# Substitutions in a nanobody against bacterial dihydrofolate reductase

The nanobody covers a surface of bacterial dihydrofolate reductase made up of helical segments and two loops. One loop presents glutamine, proline, tryptophan and histidine, while the other and its adjoining helix mix hydrophobic side chains with charged ones.

Target sequence: MKISLIVAMSSNHTIGLGGQMPWHLSADLKRFKQITMGYPIIMGRLTFESIMRPLPGRTNIIVSRNPAYKAEGCIVVDSVETAVSRACQLADEAFVIGGAALYESTLPFADTLYITRINQVFDGDTFFPNFDCKNWAEVEREDVLDDAAVSFTYRFLKLQKTLR

Starting nanobody: QVQLVESGGGLVQAGGSLRLSCAASGFDVGFSTMAWYRQAPGKQRELVAAIYVLGEIEYADFVKGRFTISRGNAKNTVYLQMNSLSVEDTAVYYCATKDRTARGVTFDYWGQGTQVTVSS

Modelled complex:
Amino acid sequence: MKISLIVAMSSNHTIGLGGQMPWHLSADLKRFKQITMGYPIIMGRLTFESIMRPLPGRTNIIVSRNPAYKAEGCIVVDSVETAVSRACQLADEAFVIGGAALYESTLPFADTLYITRINQVFDGDTFFPNFDCKNWAEVEREDVLDDAAVSFTYRFLKLQKTLR
Amino acid sequence: QVQLVESGGGLVQAGGSLRLSCAASGFDVGFSTMAWYRQAPGKQRELVAAIYVLGEIEYADFVKGRFTISRGNAKNTVYLQMNSLSVEDTAVYYCATKDRTARGVTFDYWGQGTQVTVSS
């Protein structure tokens, strides 16, 4: 079972401010859909509530410590370990899509990172956890310098863990 | 303070078109789930179209490809282009969004509505 994290972050590693991303980047949303389509996705309750509905074409797995929490069209589990086990029954890869607590708990055993790096500093209250880049090899990179829809440049990265 | 102001309604002949606008203030439509609902006399309010924060678009089955929801981020506005209108489309149309601080998956802010009347 391959565990992948998918995240967009600023140059100072911001992933959120007040429950939202501090930028709007439609190219990132399209890439997120393309990468995750057909695979299980794992998220925290607050991330699910921000998207307000299950994402189509993907099995939506929500991690919540509240045993009474229910979300129509989703699998609700009480731990990351259970979420990974359920995803393993469905596919050979699963995507952790947030939030920060879930990234932090899953990063130690992640196999792949899909990162959108926004080449600008953004103020935020939520950050992607630090990781040792020596343990990760960049296997794909696409630099975008000319997207007229935004005022910043960005890149798409795929990193794979080199040592386990 | 969150405000939603709908416009663009009116009287139109069957088969005609209208474009509804929802001007938003107090938040950014580009980072929000935005929806159009409608309510005909004596009926419950029903979803027409939604554009979700991650870009997915949903239409009610009765839309049948006739309506298009979109965002105009430069004007902080959400649109509903309505084509091939029929008498069954007569209703008050409402713009709605989620309060980012509220728990759950319900829409929390609503506009006052704009009347659409389709004559045969």
């Amino acid at each position: 079972m391959k565990i992948s994290l998918i995240v967009a972050m600023s140059s100072n590693h911001t992933i959120g401010l007040g429950g939202q991303m501090p930028w709007h980047l439609s190219a990132d949303l399209k890439r997120f859909k393309q990468i995750t389509m057909g695979y299980p996705i794992i998220m925290g309750r607050l991330t699910f509530e921000s998207i307000m509905r299950p994402l189509p074409g993907r099995t939506n797995i929500i991690v919540s410590r509240n045993p009474a929490y229910k979300a129509e069209g989703c699998i609700v589990v009480d731990s990351v370990e259970t979420a990974v086990s359920r995803a393993c029954q469905l596919a050979d890869e699963a995507f952790v899509i947030g939030g920060a607590a879930l990234y932090e708990s899953t990063l130690p055993f992640a196999d792949t990172l899909y990162i959108t790096r926004i080449n600008q500093v953004f103020d935020g209250d939520t950050f992607f956890p630090n990781f040792d880049c020596k343990n990760w090899a960049e296997v794909e990179r696409e630099d975008v310098l000319d997207d007229a829809a935004v005022s910043f440049t960005y890149r798409f990265l795929k990193l794979q863990k080199t040592l386990r | 303070q969150v405000q939603l102001v709908e416009s663009g309604g009116g009287l139109v002949q069957a088969g005609g078109s209208l474009r509804l606008s929802c001007a938003a203030s107090g938040f950014d439509v580009g980072f929000s789930t935005m929806a159009w609902y409608r309510q005909a006399p004596g009926k419950q309010r029903e979803l027409v179209a939604a554009i979700y924060v991650l870009g997915e678009i949903e239409y009610a089955d009765f839309v049948k490809g006739r309506f298009t929801i979109s965002r105009g981020n430069a004007k902080n506005t959400v649109y509903l282009q309505m084509n091939s209108l029929s008498v069954e489309d007569t209703a008050v149309y409402y713009c709605a969004t989620k309060d980012r601080t509220a728990r759950g998956v319900t829409f929390d802010y609503w506009g006052q509505g704009t009347q659409v009347t389709v004559s045969s």

Numbering is sequential along each chain and follows no antibody scheme. All structures and effects described here come from computational prediction rather than measurement.

In the starting design, the binder's first complementarity-determining region (CDR1) lies against target residues Gln20 to His24. CDR2 follows the target from Ile51 to Arg58, and CDR3 reaches its Gln20, Phe48, Glu49 and Met52.

## Phe31 to His

Changing binder Phe31 to His gives a gain in predicted affinity and is carried forward. In CDR1, phenylalanine rests against target Gln20, Pro22, Trp23 and His24, with a backbone hydrogen bond to Gln20. Histidine keeps only the packing against Gln20 and His24, so the contacts do not explain the gain.

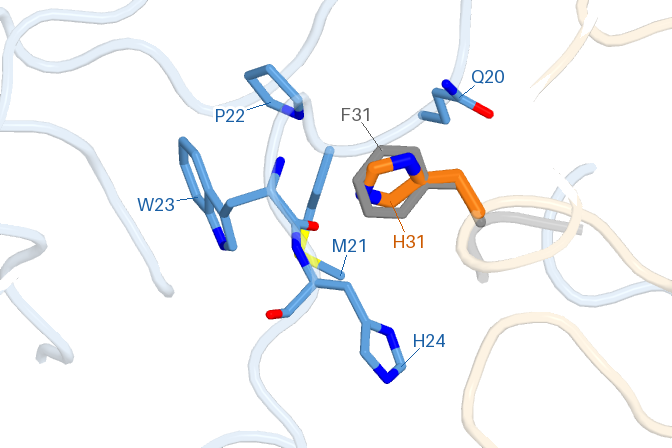
Phe31 to His beside target Gln20 to His24, with the old side chain gray, the new one orange and target residues blue. Only one of the repeated predictions is pictured each time, with dashes for its possible hydrogen bonds; some don't hold up in repeat predictions, and the text doesn't count them.

## Arg100 to Ser

Substituting Ser for Arg100 is predicted to make the nanobody bind far worse. The CDR3 arginine lies against target Gln20, whereas the serine variant cannot be placed reliably. In this background, the long side chain may provide support that the loop needs. Arg100 stays.

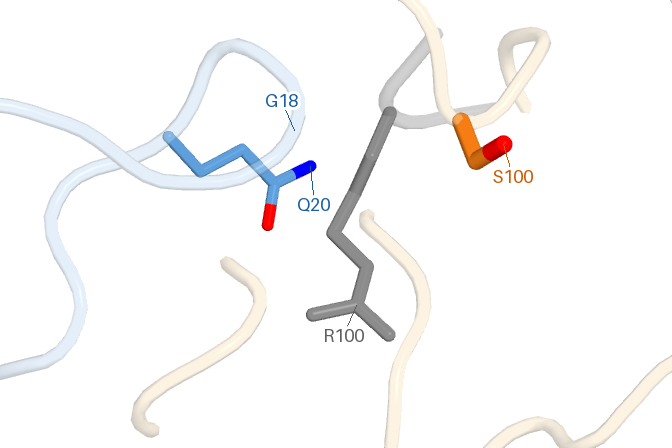
Arg100 to Ser, with target Gly18 and Gln20.

## Phe107 to Thr

Next to the best design so far, the Phe107 to Thr variant is expected to bind far worse. The CDR3 phenylalanine contacts target Met52, and with threonine the binding geometry becomes uncertain. A small, polar side chain probably covers methionine poorly, and Phe107 is retained.

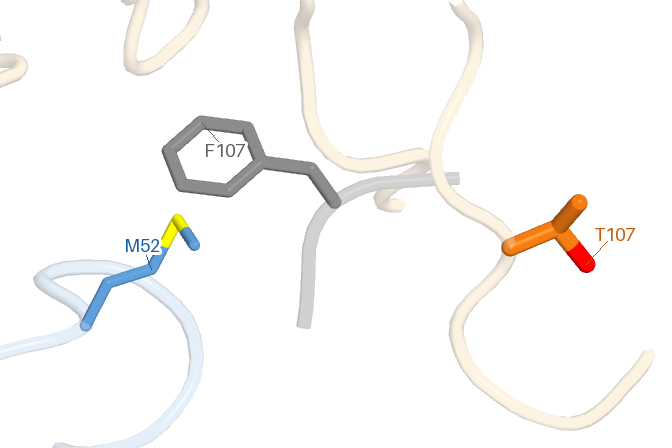
Phe107 to Thr, superimposed on the earlier design's pose, with target Met52.

## Val53 to Trp

The Val53 to Trp variant binds much more weakly in the prediction and is set aside. Valine in CDR2 meets target Ile51, a pairing of compact aliphatic groups. Tryptophan yields no dependable model of the complex, perhaps because its indole needs more room than the site offers.

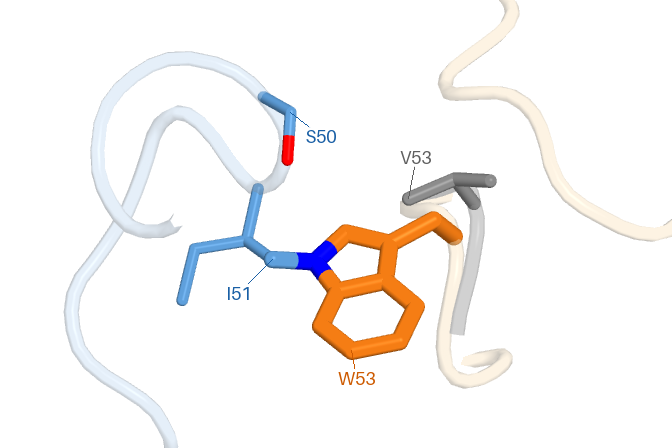
Val53 to Trp, with target Ser50 and Ile51.

## Thr33 to Leu

Changing binder Thr33 to Leu brings a large loss of predicted affinity. The CDR1 threonine sits against target Met52, while the variant's placement is unresolved. Although leucine generally suits methionine, its extra bulk or missing hydroxyl may matter here. Thr33 is kept.

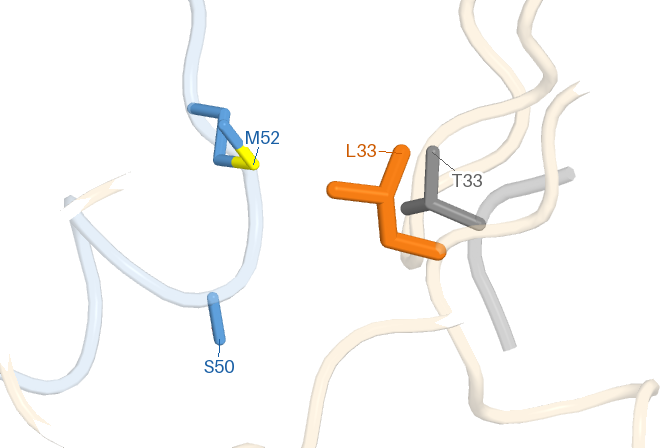
Thr33 to Leu, with target Ser50 and Met52.

## Tyr52 to Ile

Replacing binder Tyr52 with Ile makes modelled binding far worse. In the best design so far, this CDR2 tyrosine lies against target Met52 and Arg53. The isoleucine variant has no reliable orientation, suggesting that hydrophobicity alone cannot replace a flat ring against these long side chains.

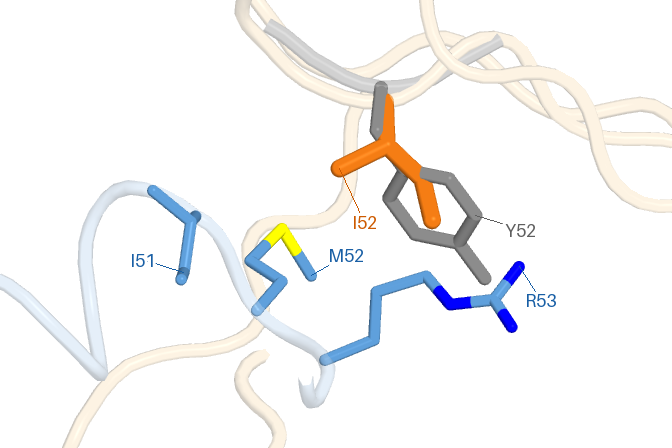
Tyr52 to Ile, superimposed on the earlier design's pose, with target Ile51, Met52 and Arg53.

## Tyr52 to Val

Compared with the best design so far, the Tyr52 to Val variant is also predicted to bind far worse. Tyrosine's contacts with target Met52 and Arg53 again give way to an uncertain complex. Both branched replacements point to a need for its reach, ring or hydroxyl, and Tyr52 remains.

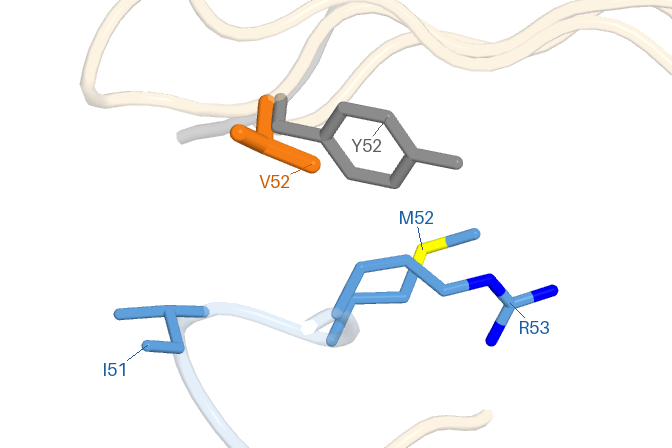
Tyr52 to Val, with target Ile51, Met52 and Arg53.

## Gly30 to Leu and His31 to Leu

Taken together, Gly30 to Leu and His31 to Leu give much stronger predicted binding, and both are carried forward. Gly30 only grazes target His24, whereas Leu30 packs against it and adds a backbone hydrogen bond. His31 contacts target Gln20 and His24, while Leu31 covers Pro22, Trp23 and His24 and bonds to Gln20 through the backbone. A broader nonpolar face on CDR1 plausibly suits these rings, although neither substitution can be credited alone.

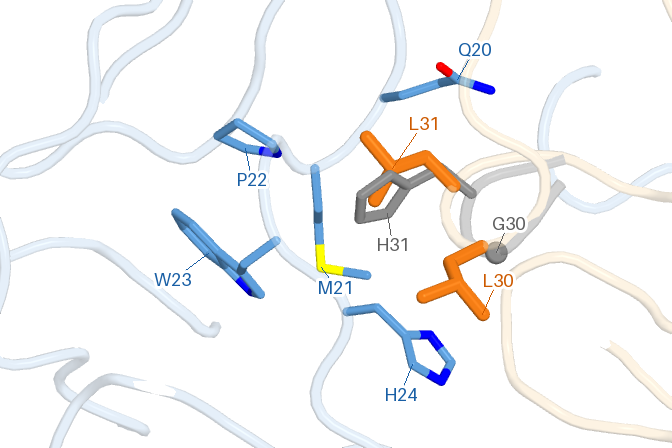
Gly30 to Leu and His31 to Leu, with target Gln20 to His24.

## Glu56 to Tyr and Arg100 to Thr

Combining Glu56 to Tyr with Arg100 to Thr causes a large drop in predicted affinity, and neither is kept. Glu56 in CDR2 contacts target Pro56 and forms a salt bridge with Arg58, while binder Arg100 now both touches and hydrogen-bonds to target Gln20. The variant cannot be positioned with confidence. Losing the charge pair may contribute, but this trial does not separate the two effects.

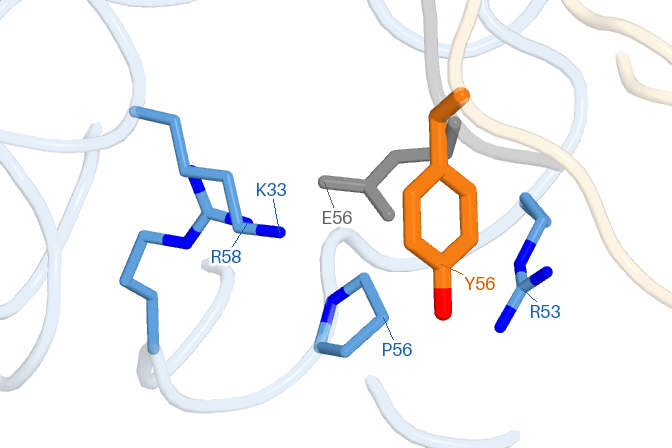
Glu56 to Tyr, superimposed on the earlier design's pose, with target Lys33, Arg53, Pro56 and Arg58.

## Leu31 to Asp

Changing Leu31 to Asp is expected to make the nanobody bind far worse. Leucine covers target Pro22, Trp23 and His24, and no trustworthy arrangement emerges with aspartate. Burying a carboxylate against these rings would probably cost hydration with little in return. Leu31 stays.

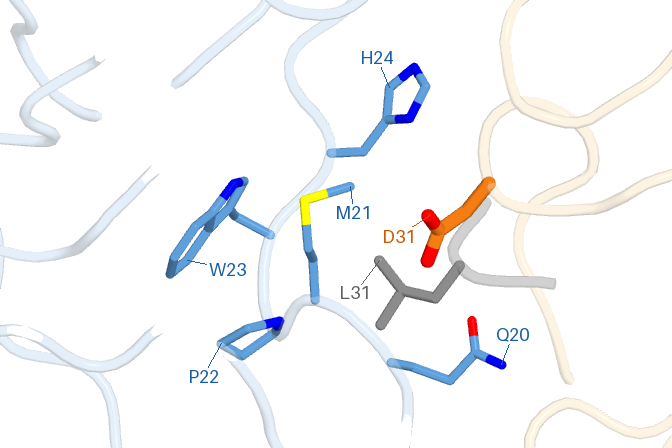
Leu31 to Asp, with target Gln20 to His24.

## Val105 to His

Against the best design so far, the Val105 to His variant has far poorer computed binding and is dropped. The CDR3 valine nestles against target Phe48, Glu49 and Met52. Histidine leaves the complex poorly defined, possibly because its polar ring fits this largely hydrophobic patch badly.

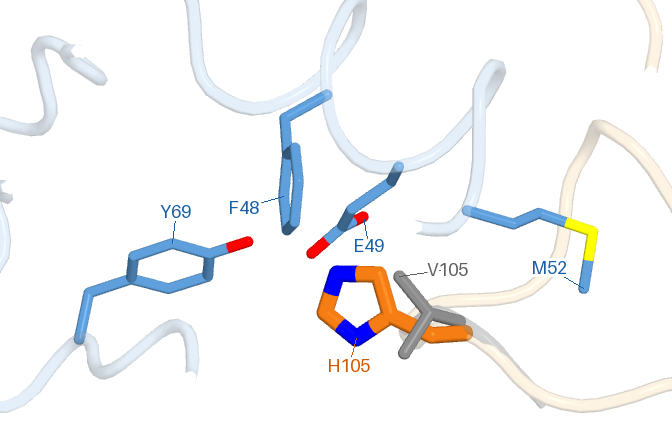
Val105 to His, with target Phe48, Glu49, Met52 and Tyr69.

## Phe107 to Trp

The Phe107 to Trp variant is predicted to bind more weakly, so phenylalanine is retained. Both rings contact target Met52, leaving the difference without an obvious cause in the contacts. The larger indole may simply fit less well.

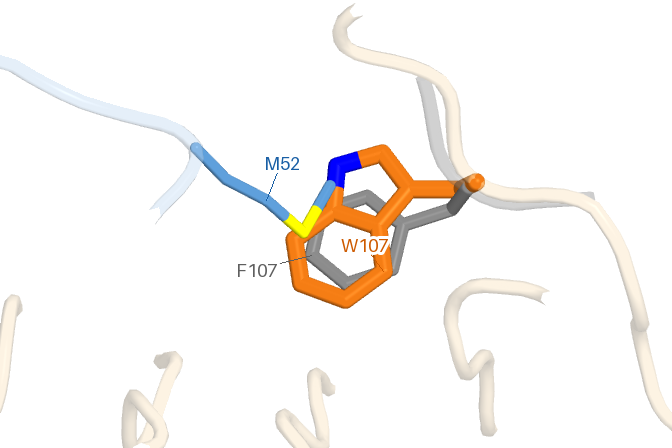
Phe107 to Trp, with target Met52.

## Val105 to Tyr

Changing binder Val105 to Tyr lowers predicted affinity. Tyrosine preserves the contacts with target Phe48, Glu49 and Met52 and adds a hydrogen bond to the backbone of target Lys70. That bond is evidently not enough, and the histidine and tyrosine results together suggest a preference for a compact, nonpolar residue. Val105 remains.

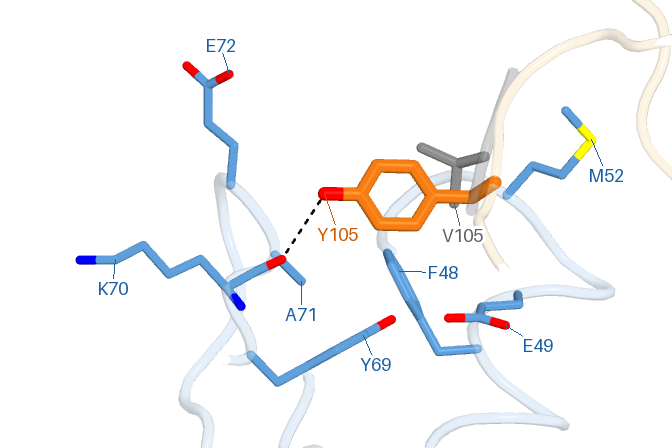
Val105 to Tyr, with target Phe48, Glu49, Met52 and Tyr69 to Glu72.

## Thr101 to Arg

Replacing Thr101 with Arg improves the nanobody's modelled binding and is carried forward. Threonine has no consistent target contact, whereas arginine just reaches target Gly18. Binder Arg103 also gains packing against target Arg45, despite their like charges. The benefit may therefore arise partly from an adjustment of CDR3 as a whole.

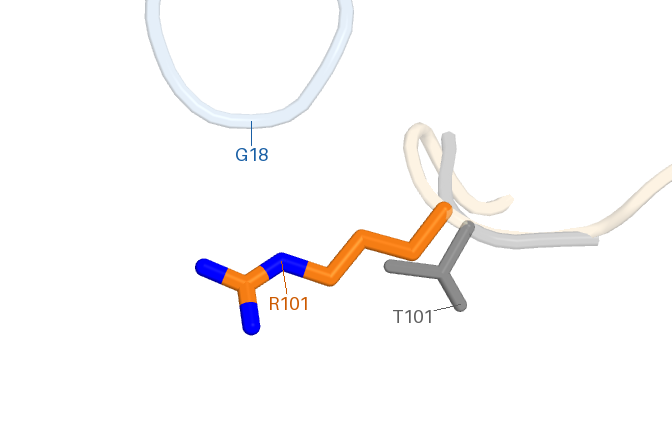
Thr101 to Arg, with target Gly18.

## Arg100 to Ser alongside Arg101

Next to the best design so far, the Arg100 to Ser variant is now predicted to bind better, and serine is adopted. Arginine packs against and hydrogen-bonds to target Gln20. Serine instead bonds to the backbone of target Gly18 and lies against Gly19 and Gln20. Binder Ser32 gains a hydrogen bond to Gln20, and binder Arg101 settles against Gly18.

The same substitution is strongly unfavorable in the earlier design lacking Leu30, Leu31 and Arg101. A small residue may let CDR3 approach the glycines only when its surroundings support that position, though which substitution permits this is not isolated.

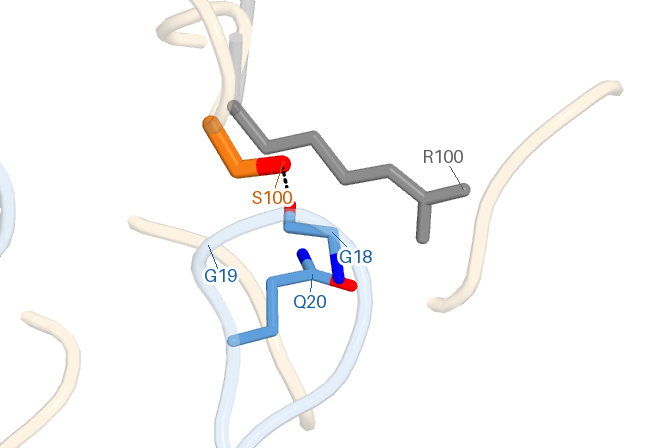
Arg100 to Ser, with target Gly18, Gly19 and Gln20.

## Phe107 to Val

The Phe107 to Val variant is expected to bind more weakly and is not kept. Valine scarcely reaches target Met52, which phenylalanine packs against. Contacts also disappear between binder Leu54 and target Phe32, and between binder Ser100 and target Gly19, suggesting that the ring helps seat the wider interface.

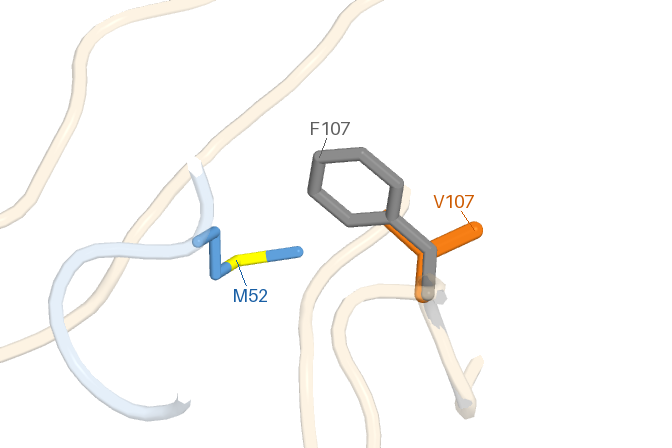
Phe107 to Val, with target Met52.

## Ser100 to Thr and Arg103 to Lys

Pairing Ser100 to Thr with Arg103 to Lys gives a loss of predicted affinity, and neither is adopted. Threonine reproduces serine's contacts with target Gly18, Gly19 and Gln20. Lysine only brushes target Arg45 and Glu49, giving up arginine's packing against Arg45. Guanidinium groups can stack despite their charge, which might explain the loss, but threonine's added methyl could also contribute.

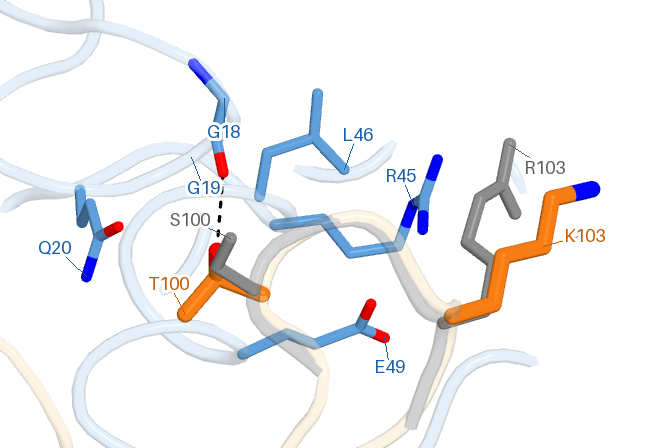
Ser100 to Thr and Arg103 to Lys, with target Gly18 to Gln20, Arg45, Leu46 and Glu49.

## Leu54 to Lys

Changing Leu54 to Lys makes the nanobody's computed binding far worse, so leucine stays. This CDR2 residue meets a hydrophobic cluster of target Phe32, Ile51 and Leu55. The lysine variant has no well-defined placement, consistent with the cost of burying a charge there.

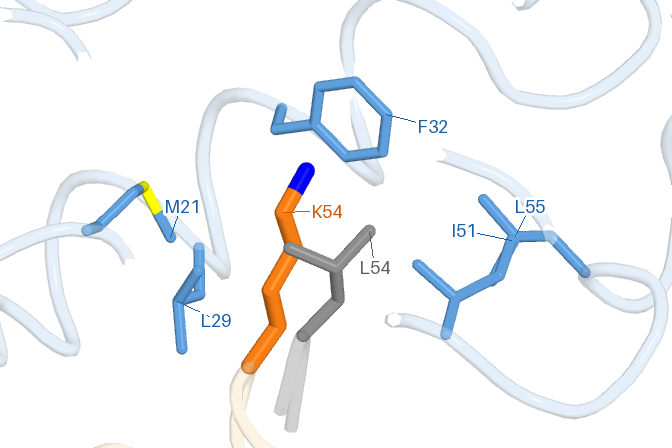
Leu54 to Lys, superimposed on the earlier design's pose, with target Met21, Leu29, Phe32, Ile51 and Leu55.

## The design with Leu30, Leu31, Ser100 and Arg101

The best design overall carries Gly30 to Leu, Phe31 to Leu, Arg100 to Ser and Thr101 to Arg. It is predicted to bind far better than the start, with a confidently modelled interface.

Final nanobody: QVQLVESGGGLVQAGGSLRLSCAASGFDVLLSTMAWYRQAPGKQRELVAAIYVLGEIEYADFVKGRFTISRGNAKNTVYLQMNSLSVEDTAVYYCATKDSRARGVTFDYWGQGTQVTVSS

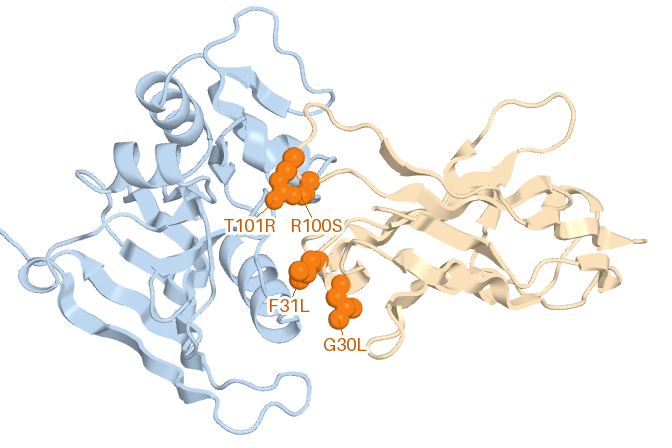
The whole final complex, with the target pale blue, the binder pale orange and side chains that differ from the start as orange spheres.

The predictions favor a closely fitted, largely nonpolar surface around target Ile51 and Met52. On the binder, this means aromatic Tyr52 and Phe107, compact Thr33, Val53 and Val105, and hydrophobic Leu54. Beside this core, binder Glu56 pairs with target Lys33 and Arg58, and binder Glu58 with target Arg53, although neither acid is varied alone.

Along the target loop from Gly18 to His24, the predictions favor leucines at binder positions 30 and 31, arginine at 101 and, in that setting, a small hydrogen-bonding serine at 100. Keeping binder Arg103 is tentatively supported. They disfavor charged residues on the hydrophobic contacts at binder positions 31 and 54, bulkier side chains at 33, 53, 105 and 107, and small branched residues in place of the rings at 52 and 107.